Q: The target is an IS3/IS911 family transposase from bacteria, and the binder is a 93-residue minibinder.

Target sequence: MAKKLSTEEKMAIILEGLRREKSVSQICREHGISQAQYYKWRDRFLEGAKEGLENGKKSRVKQLEEKIEELQKVIGKQTIVIETLKKTVVHPGNGK

Starting design: SELLKDAKEALEMSKEDLKNFPPDDDIGKFFKFLIEKLEENIKALEDPNISEEERANTLETLLNVLPFIIILAKDEKTKQAAMKVAEEVKAAQ

Predicted structure:
Amino acid sequence: MAKKLSTEEKMAIILEGLRREKSVSQICREHGISQAQYYKWRDRFLEGAKEGLENGKKSRVKQLEEKIEELQKVIGKQTIVIETLKKTVVHPGNGK
Amino acid sequence: SELLKDAKEALEMSKEDLKNFPPDDDIGKFFKFLIEKLEENIKALEDPNISEEERANTLETLLNVLPFIIILAKDEKTKQAAMKVAEEVKAAQ
């Protein structure tokens, strides 16, 4: 049977198993899903969490700001370099 | 500081608690990853030259990591140590 579960409902089911208060078998029976389906969801969840924790330190914008600052240290006094990089990233001249 | 002392204690307890996981356990592998992230962020907080922005990002990362450690830890002492750190990180924000 196709059972549509929201992302929040799937997360609650996954966390139930991670807390280890019930067996995965019991959780699957209670929610009408297969163990294969549960482990697929869990594995996706853990991989997503790992990726988010690795990438959550920096946004793309912040990463570019750090690169601009590193270039400043290498060259010293460089207002022009900063302005050039900001124009390249934002493309303000191209936006008509 | 009290946050750093408590965070280092939670880190050591988590490393010891990792030994309670089976060798090929997927949850144990994820717990090990969480320990690595905890250690990285503790080292960042130890840097006396940390920028205010980097410090804020580090505290935010700790708040994302600690709930997983609390849920997944097998030893109650580890859970309590991680919960104490989570409360201290919230207060430091």

How does this design sit on the target?

A: All structures and binding effects here are predictions, and none has been measured. On binder helix 2, Ile27 rests against target Leu18 and Arg42, Phe30 against Leu46, Ala49 and Lys50, and Phe33 against Lys50, Leu53 and Glu54. Binder Asp26 forms a salt bridge with target Arg42 but lies near the similarly charged Asp43.

On binder helix 3, Val65 meets target Leu53, Phe68 meets Phe45 and Ala49, Ile71 meets Arg19, and Leu72 meets Leu18. Target Arg20 makes backbone hydrogen bonds with binder Leu72 and Ala73, touches Lys74 and lies near Lys79.

Q: Judge the variant with binder Ile27 to Ala and Lys37 to Phe: does binding drop?

A: Yes, predicted binding drops sharply, and no reliable pose emerges. Alanine probably cannot fill the space Ile27 occupies against target Leu18 and Arg42. However, Lys37, also on helix 2, grazes target Leu53 and Glu54, and a ring there could share the blame.

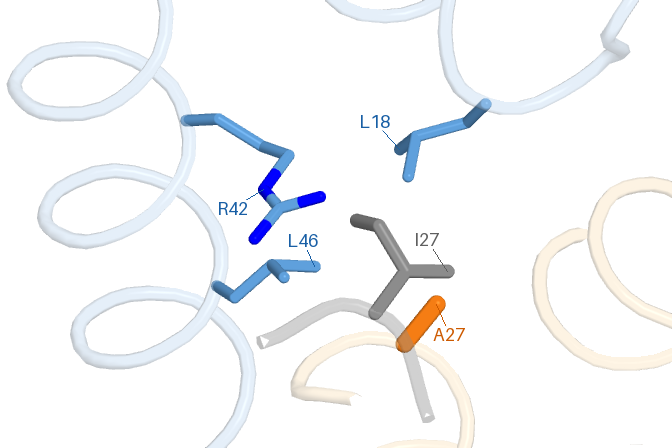
Binder Ile27 to Ala beside target Leu18, Arg42 and Leu46, with the old side chain gray, the new one orange and target residues blue. These views use one predicted model apiece and draw its polar contacts as dashes; the text counts only contacts that most of the models share.

Q: What consequence do Ile27 to Glu and Phe33 to Gln have?

A: Predicted binding becomes much weaker, again without a dependable pose. Two hydrophobic helix 2 residues, one against target Leu18 and the other against Leu53, turn polar. Burying polar groups is likely costly, though the two effects cannot be separated.

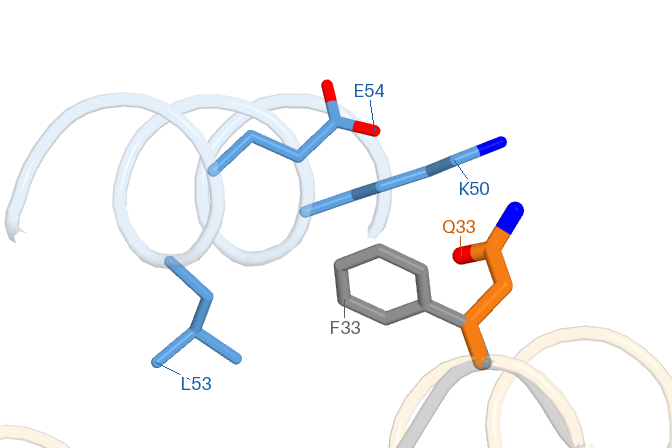
Binder Phe33 to Gln, laid onto the earlier pose, with target Lys50, Leu53 and Glu54.

Q: Is complex formation favoured or disfavoured by Glu53 to Ser with Asn57 to Tyr?

A: Neither; the prediction is about the same. These binder helix 3 positions start without lasting target contacts. The pose shifts and Tyr57 hydrogen-bonds to the backbone of target Gly56, to no evident benefit.

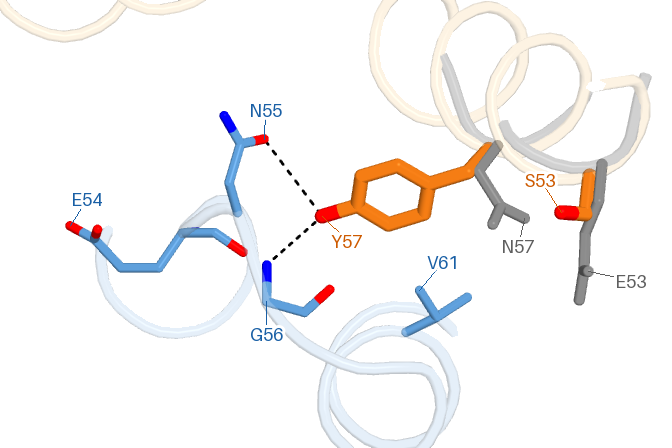
Binder Asn57 to Tyr and Glu53 to Ser in the new pose, with target Glu54, Asn55, Gly56 and Val61.

Q: If the design acquires Leu72 to Met, which direction would binding move?

A: Probably nowhere; predicted binding stays flat. At the end of helix 3, methionine keeps the backbone hydrogen bond to target Arg20 but loses the packing against Leu18 as the binder shifts. The starting sequence remains the working design.

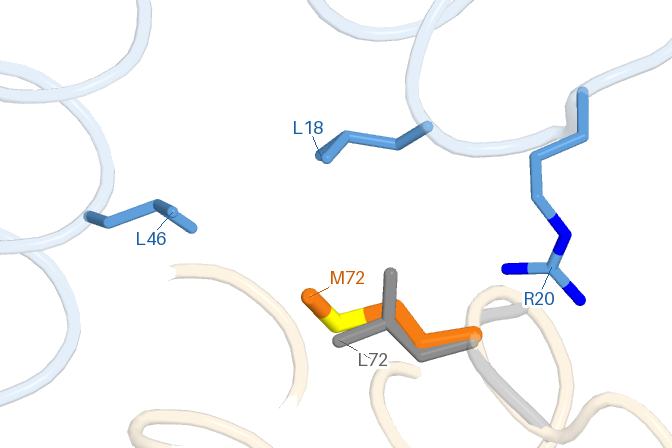
Binder Leu72 to Met in the new pose, with target Leu18, Arg20 and Leu46.

Q: Judge Phe33 to Tyr: does binding drop?

A: Yes, modelled binding drops. The ring still lies against target Lys50 and Leu53, while packing against Glu54 gives way to a hydrogen bond. The binder moves, and its Glu60 gains a salt bridge with target Lys62. The new polar contacts may not repay the cost of taking the hydroxyl out of water.

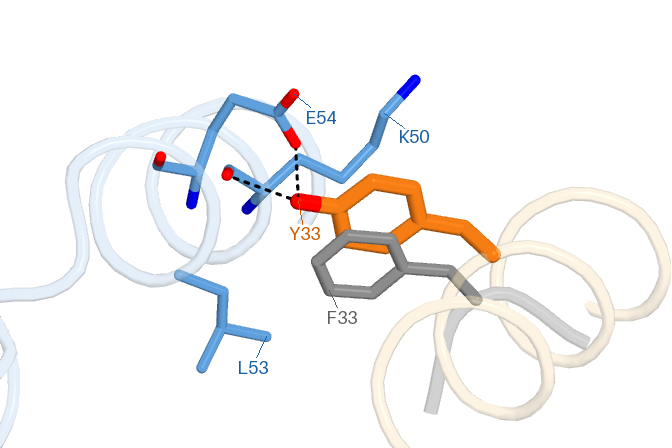
Binder Phe33 to Tyr, with target Lys50, Leu53 and Glu54.

Q: What do Ile27 to Val and Leu72 to Met do together?

A: Predicted binding becomes stronger, and this is now the working design. In an adjusted pose, Val27 keeps target Leu18 and Arg42, while Met72 touches Leu18 and retains the backbone bond to Arg20. Since Met72 alone is neutral, the gain points to valine or to the combination. A smaller branched side chain may let both helices settle around target Leu18.

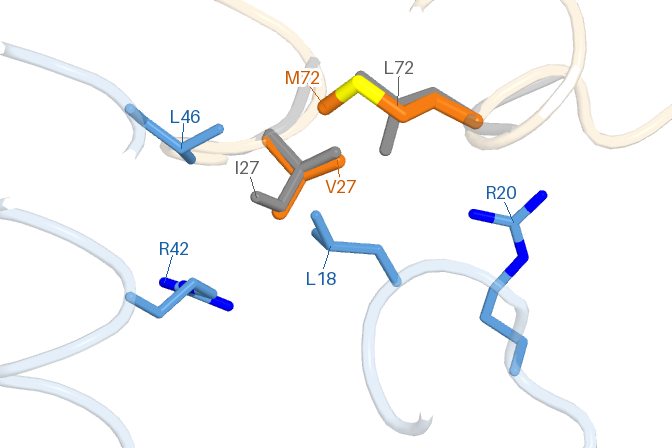
Binder Ile27 to Val and Leu72 to Met in the new pose, with target Leu18, Arg20 and Arg42.

Q: Do Asp26 to Glu and Val27 to Met favour or disfavour the complex?

A: Neither, by prediction, so neither is kept. In the working design, Asp26 sits near target Asp43 without its earlier salt bridge; Glu26 only brushes Arg42, Asp43 and Leu46. Met27 keeps valine's partners and, along with binder Phe21, reaches target Arg20, but Ala73 loses its bond there. Gains and losses may cancel.

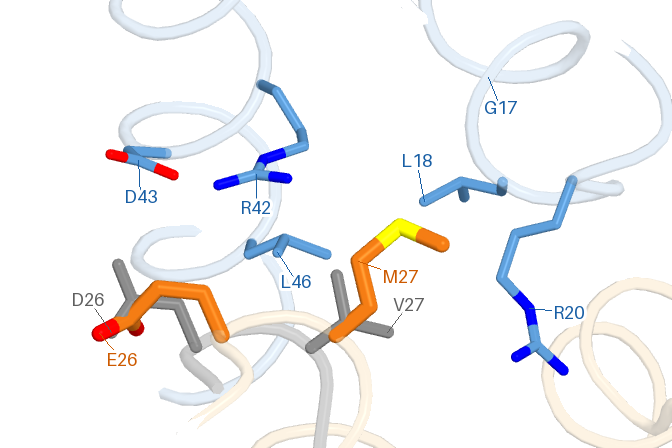
Binder Asp26 to Glu and Val27 to Met, with target Leu18, Arg20, Arg42 and Asp43.

Q: Suppose the working design acquires Ile71 to Gln and Lys90 to Glu. Where would binding go?

A: Steeply downward, the prediction says. Ile71 by now covers target Leu18 and Arg19, whereas glutamine offers just a hydrogen bond to Arg19. Binder Phe68 also leaves target Ala49, and Ala73 loses its bond to Arg20. Position 90, on helix 4, has no stable contact either way, so lost packing at 71 is the likelier cause, though it is not isolated.

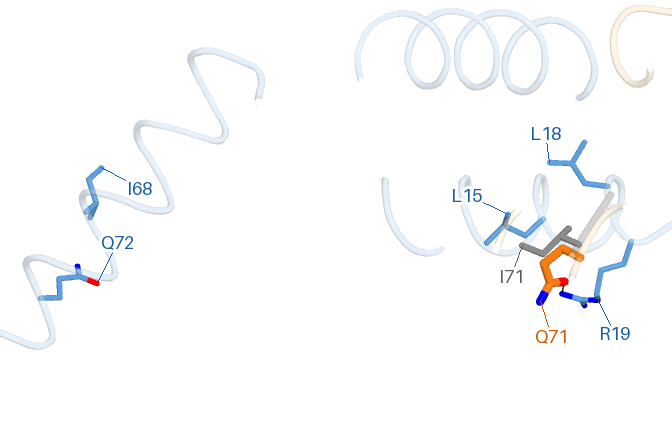
Binder Ile71 to Gln, with target Leu15, Leu18 and Arg19.

Q: Judge Asp26 to Ser with Ile71 to Val: does binding drop?

A: No, predicted binding climbs, and both substitutions join the working design. Ser26 hydrogen-bonds to target Arg42 and Asp43, plausibly relieving the repulsion between two acids. Val71 preserves the packing against target Leu18 and Arg19 with less bulk. Either could contribute.

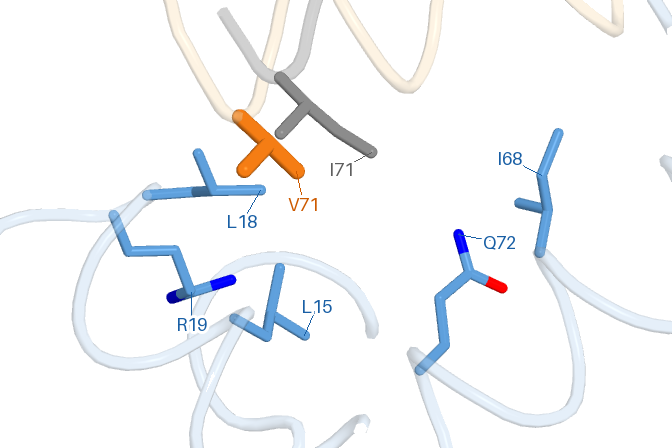
Binder Ile71 to Val, with target Leu15, Leu18 and Arg19.

Q: What consequence does Lys37 to Leu have?

A: Computed binding becomes weaker. Lysine only skims target Leu53 and Glu54, while leucine settles against Leu53. The pose changes, however, and binder Ala73 loses its bond to target Arg20. Extra packing here may disturb the fit elsewhere.

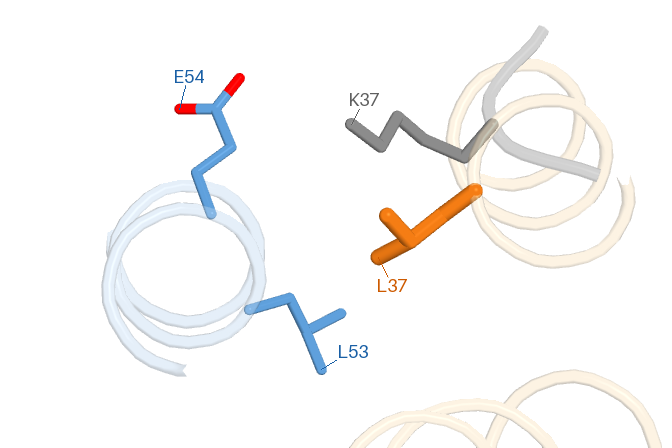
Binder Lys37 to Leu, with target Leu53 and Glu54.

Q: Is the complex favoured or disfavoured by Met72 to Phe and Glu87 to Asp?

A: Strongly disfavoured in the prediction, with no trustworthy pose. Met72 lies against target Leu18 and bonds through the backbone to Arg20, and a rigid ring may not fit where leucine and methionine do. Binder Glu87, on helix 4, has no regular target partner, making it the less likely cause.

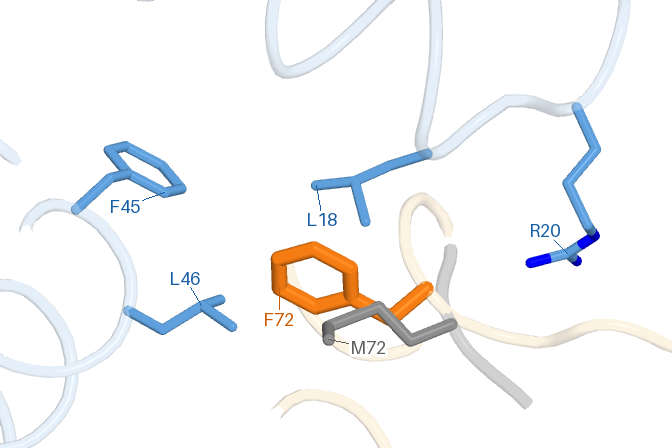
Binder Met72 to Phe, with target Leu18, Arg20, Phe45 and Leu46.

Q: With Phe21 to Ala and Leu34 to Phe, which way would binding move?

A: Downward, as modelled. Loop residue 21 trades a faint touch on target Arg20 for a backbone hydrogen bond. On helix 2, Phe34 presses on target Ala49 and Leu53, where leucine hardly reaches Leu53. Other contacts appear, including a salt bridge from binder Asp24 to target Arg42, but binder Phe30, Phe68 and Ala73 lose target Ala49, Leu53 and Arg20, respectively. The added ring may crowd the existing ones, although the loop substitution could also matter.

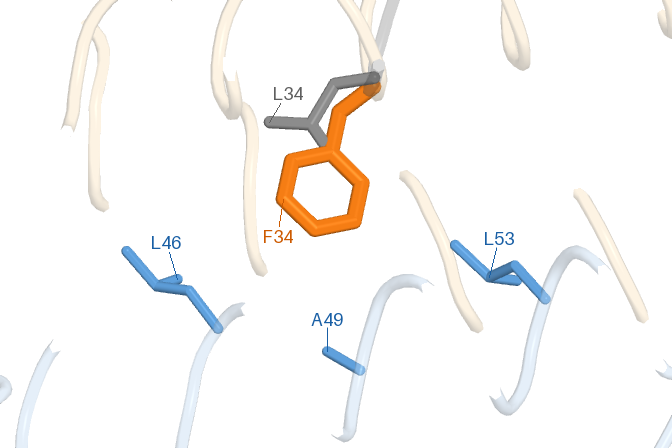
Binder Leu34 to Phe, with target Leu46, Ala49 and Leu53.

Q: Judge Glu60 to Ser with Lys74 to Pro: does binding drop?

A: No, predicted binding holds about steady, and the working design stays. On helix 3, Glu60 touches target Val61 but sits near the acidic Glu65; serine does neither. In the loop, Pro74 gives up lysine's contact with target Arg20, and the backbone bonds from binder Met72 and Ala73 go too. The contacts do not clearly explain why this costs so little.

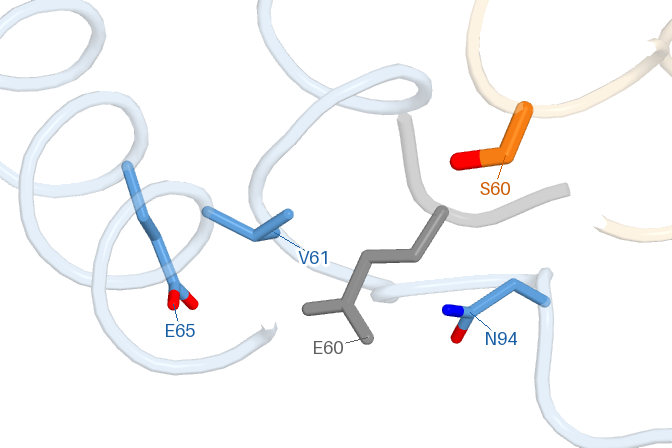
Binder Glu60 to Ser, with target Val61, Glu65 and Asn94.

Q: What follows from Glu60 to Asn and Lys77 to Glu?

A: Essentially nothing for predicted binding, and neither is carried forward. Asn60 lets go of target Val61 and removes the charge near Glu65, perhaps an even trade. Binder position 77, on helix 4, has no persistent contact before or after.

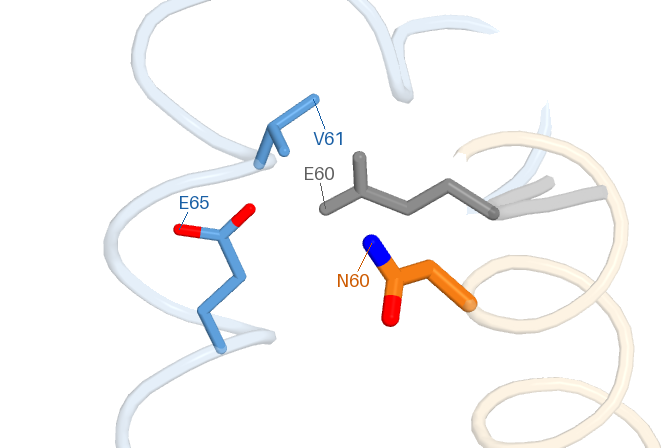
Binder Glu60 to Asn, with target Val61 and Glu65.

Q: Do Ser26 to Glu and Val27 to Met favour or disfavour the complex?

A: They are predicted to disfavour it. Serine's hydrogen bonds to target Arg42 and Asp43 give way to glancing contacts. Binder Met27 and Phe21 again reach target Arg20 while Ala73 loses it. The same pair is neutral when it replaces Asp26 and Val27, which suggests that serine is worth keeping.

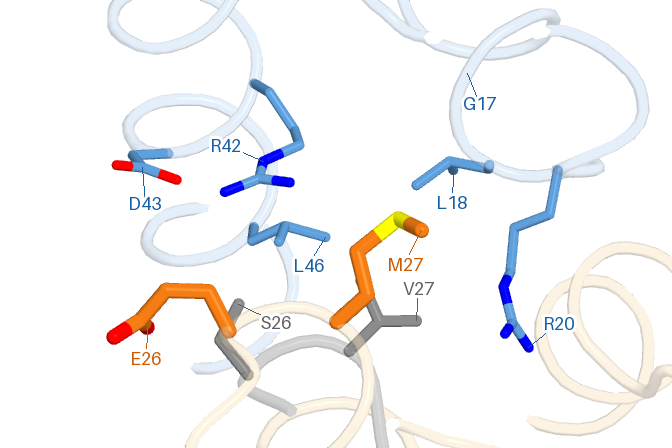
Binder Ser26 to Glu and Val27 to Met, with target Leu18, Arg20, Arg42 and Asp43.

Q: If the working design acquires Lys74 to Phe, where would binding go?

A: Upward, by prediction, and Phe74 is carried forward. Both side chains lie against target Arg20, though the pose shifts. An aromatic ring can pair well with arginine's flat, positive group, whereas lysine brings a like charge, which may explain the gain.

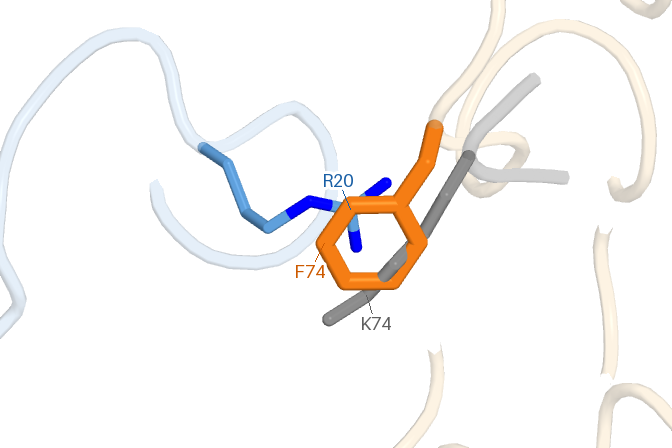
Binder Lys74 to Phe, with target Arg20.

Q: Judge Phe30 to Lys with Glu60 to Gln: does binding drop?

A: Yes, predicted binding drops a long way. Lys30 keeps target Leu46 and Lys50 and forms a salt bridge with Glu47, but loses Ala49. Binder Met72 picks up target Leu46. Position 60 has no firm contact in either design and tolerates other substitutions, so losing the ring over this hydrophobic patch is the probable cause.

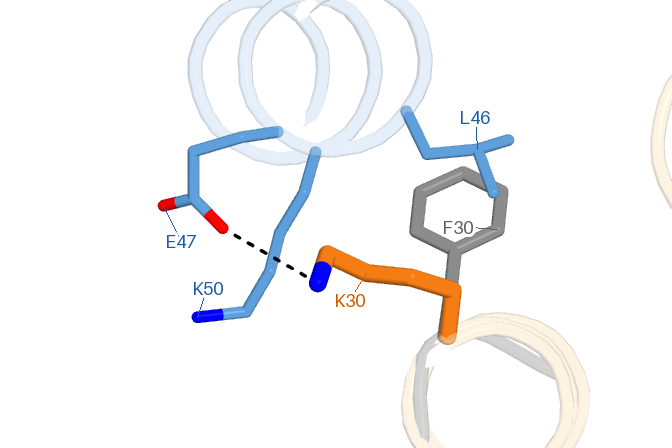
Binder Phe30 to Lys in the new pose, with target Leu46, Glu47 and Lys50.

Q: What consequence do Ser26 to Met and Ala73 to Trp have?

A: Expected binding becomes weaker, so both are left out. Met26 lies against target Asp43, Leu46 and Glu47 but lacks serine's hydrogen bonds. Loop residue Trp73 keeps the backbone bond to target Arg20 and adds packing and another backbone bond with Arg19. Losing serine may outweigh these additions, or tryptophan may be too bulky.

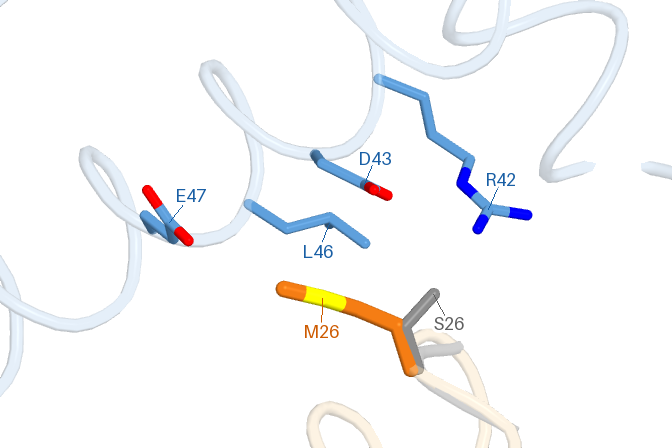
Binder Ser26 to Met in the new pose, with target Arg42, Asp43, Leu46 and Glu47.

Q: Which design comes out best overall?

A: The one combining Asp26 to Ser, Ile27 to Val, Ile71 to Val, Leu72 to Met and Lys74 to Phe. It is predicted to bind far better than the start, and its confidently modelled interface also includes a hydrogen bond from binder Asn57 to target Arg60.

Final design: SELLKDAKEALEMSKEDLKNFPPDDSVGKFFKFLIEKLEENIKALEDPNISEEERANTLETLLNVLPFIIVMAFDEKTKQAAMKVAEEVKAAQ

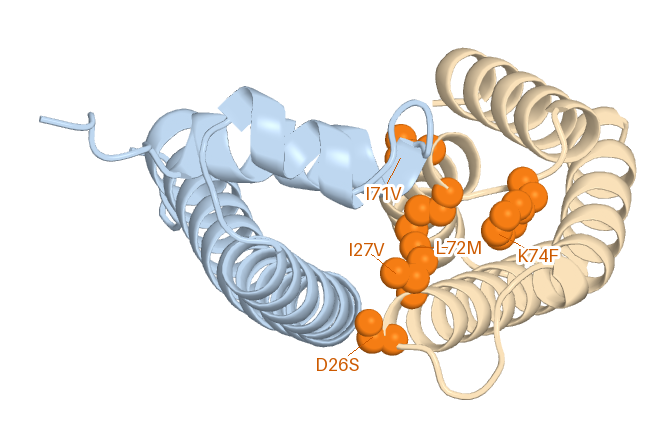
The whole final complex, with the target pale blue, the binder pale orange and side chains that differ from the start as orange spheres.

Q: What does this target want from a binder?

A: The predictions favour a hydrophobic centre, with binder Phe30 and Phe33, alongside the unvaried Val65 and Phe68, covering target Phe45, Leu46, Ala49 and Leu53. Around target Leu18 they favour modest aliphatic side chains: valine at binder positions 27 and 71, and methionine at 72. Small, neutral Ser26 suits the target's Arg42 and Asp43 pair, and aromatic Phe74 suits its Arg20.

They count against variants that put polar groups at binder positions 27, 30, 33 or 71, alanine at 27, long side chains at 26, rings at 34 or 72, or hydrophobic residues at 37, though many of these lessons rest on paired substitutions. A new hydrogen bond or salt bridge does not appear to make up for disturbed hydrophobic packing.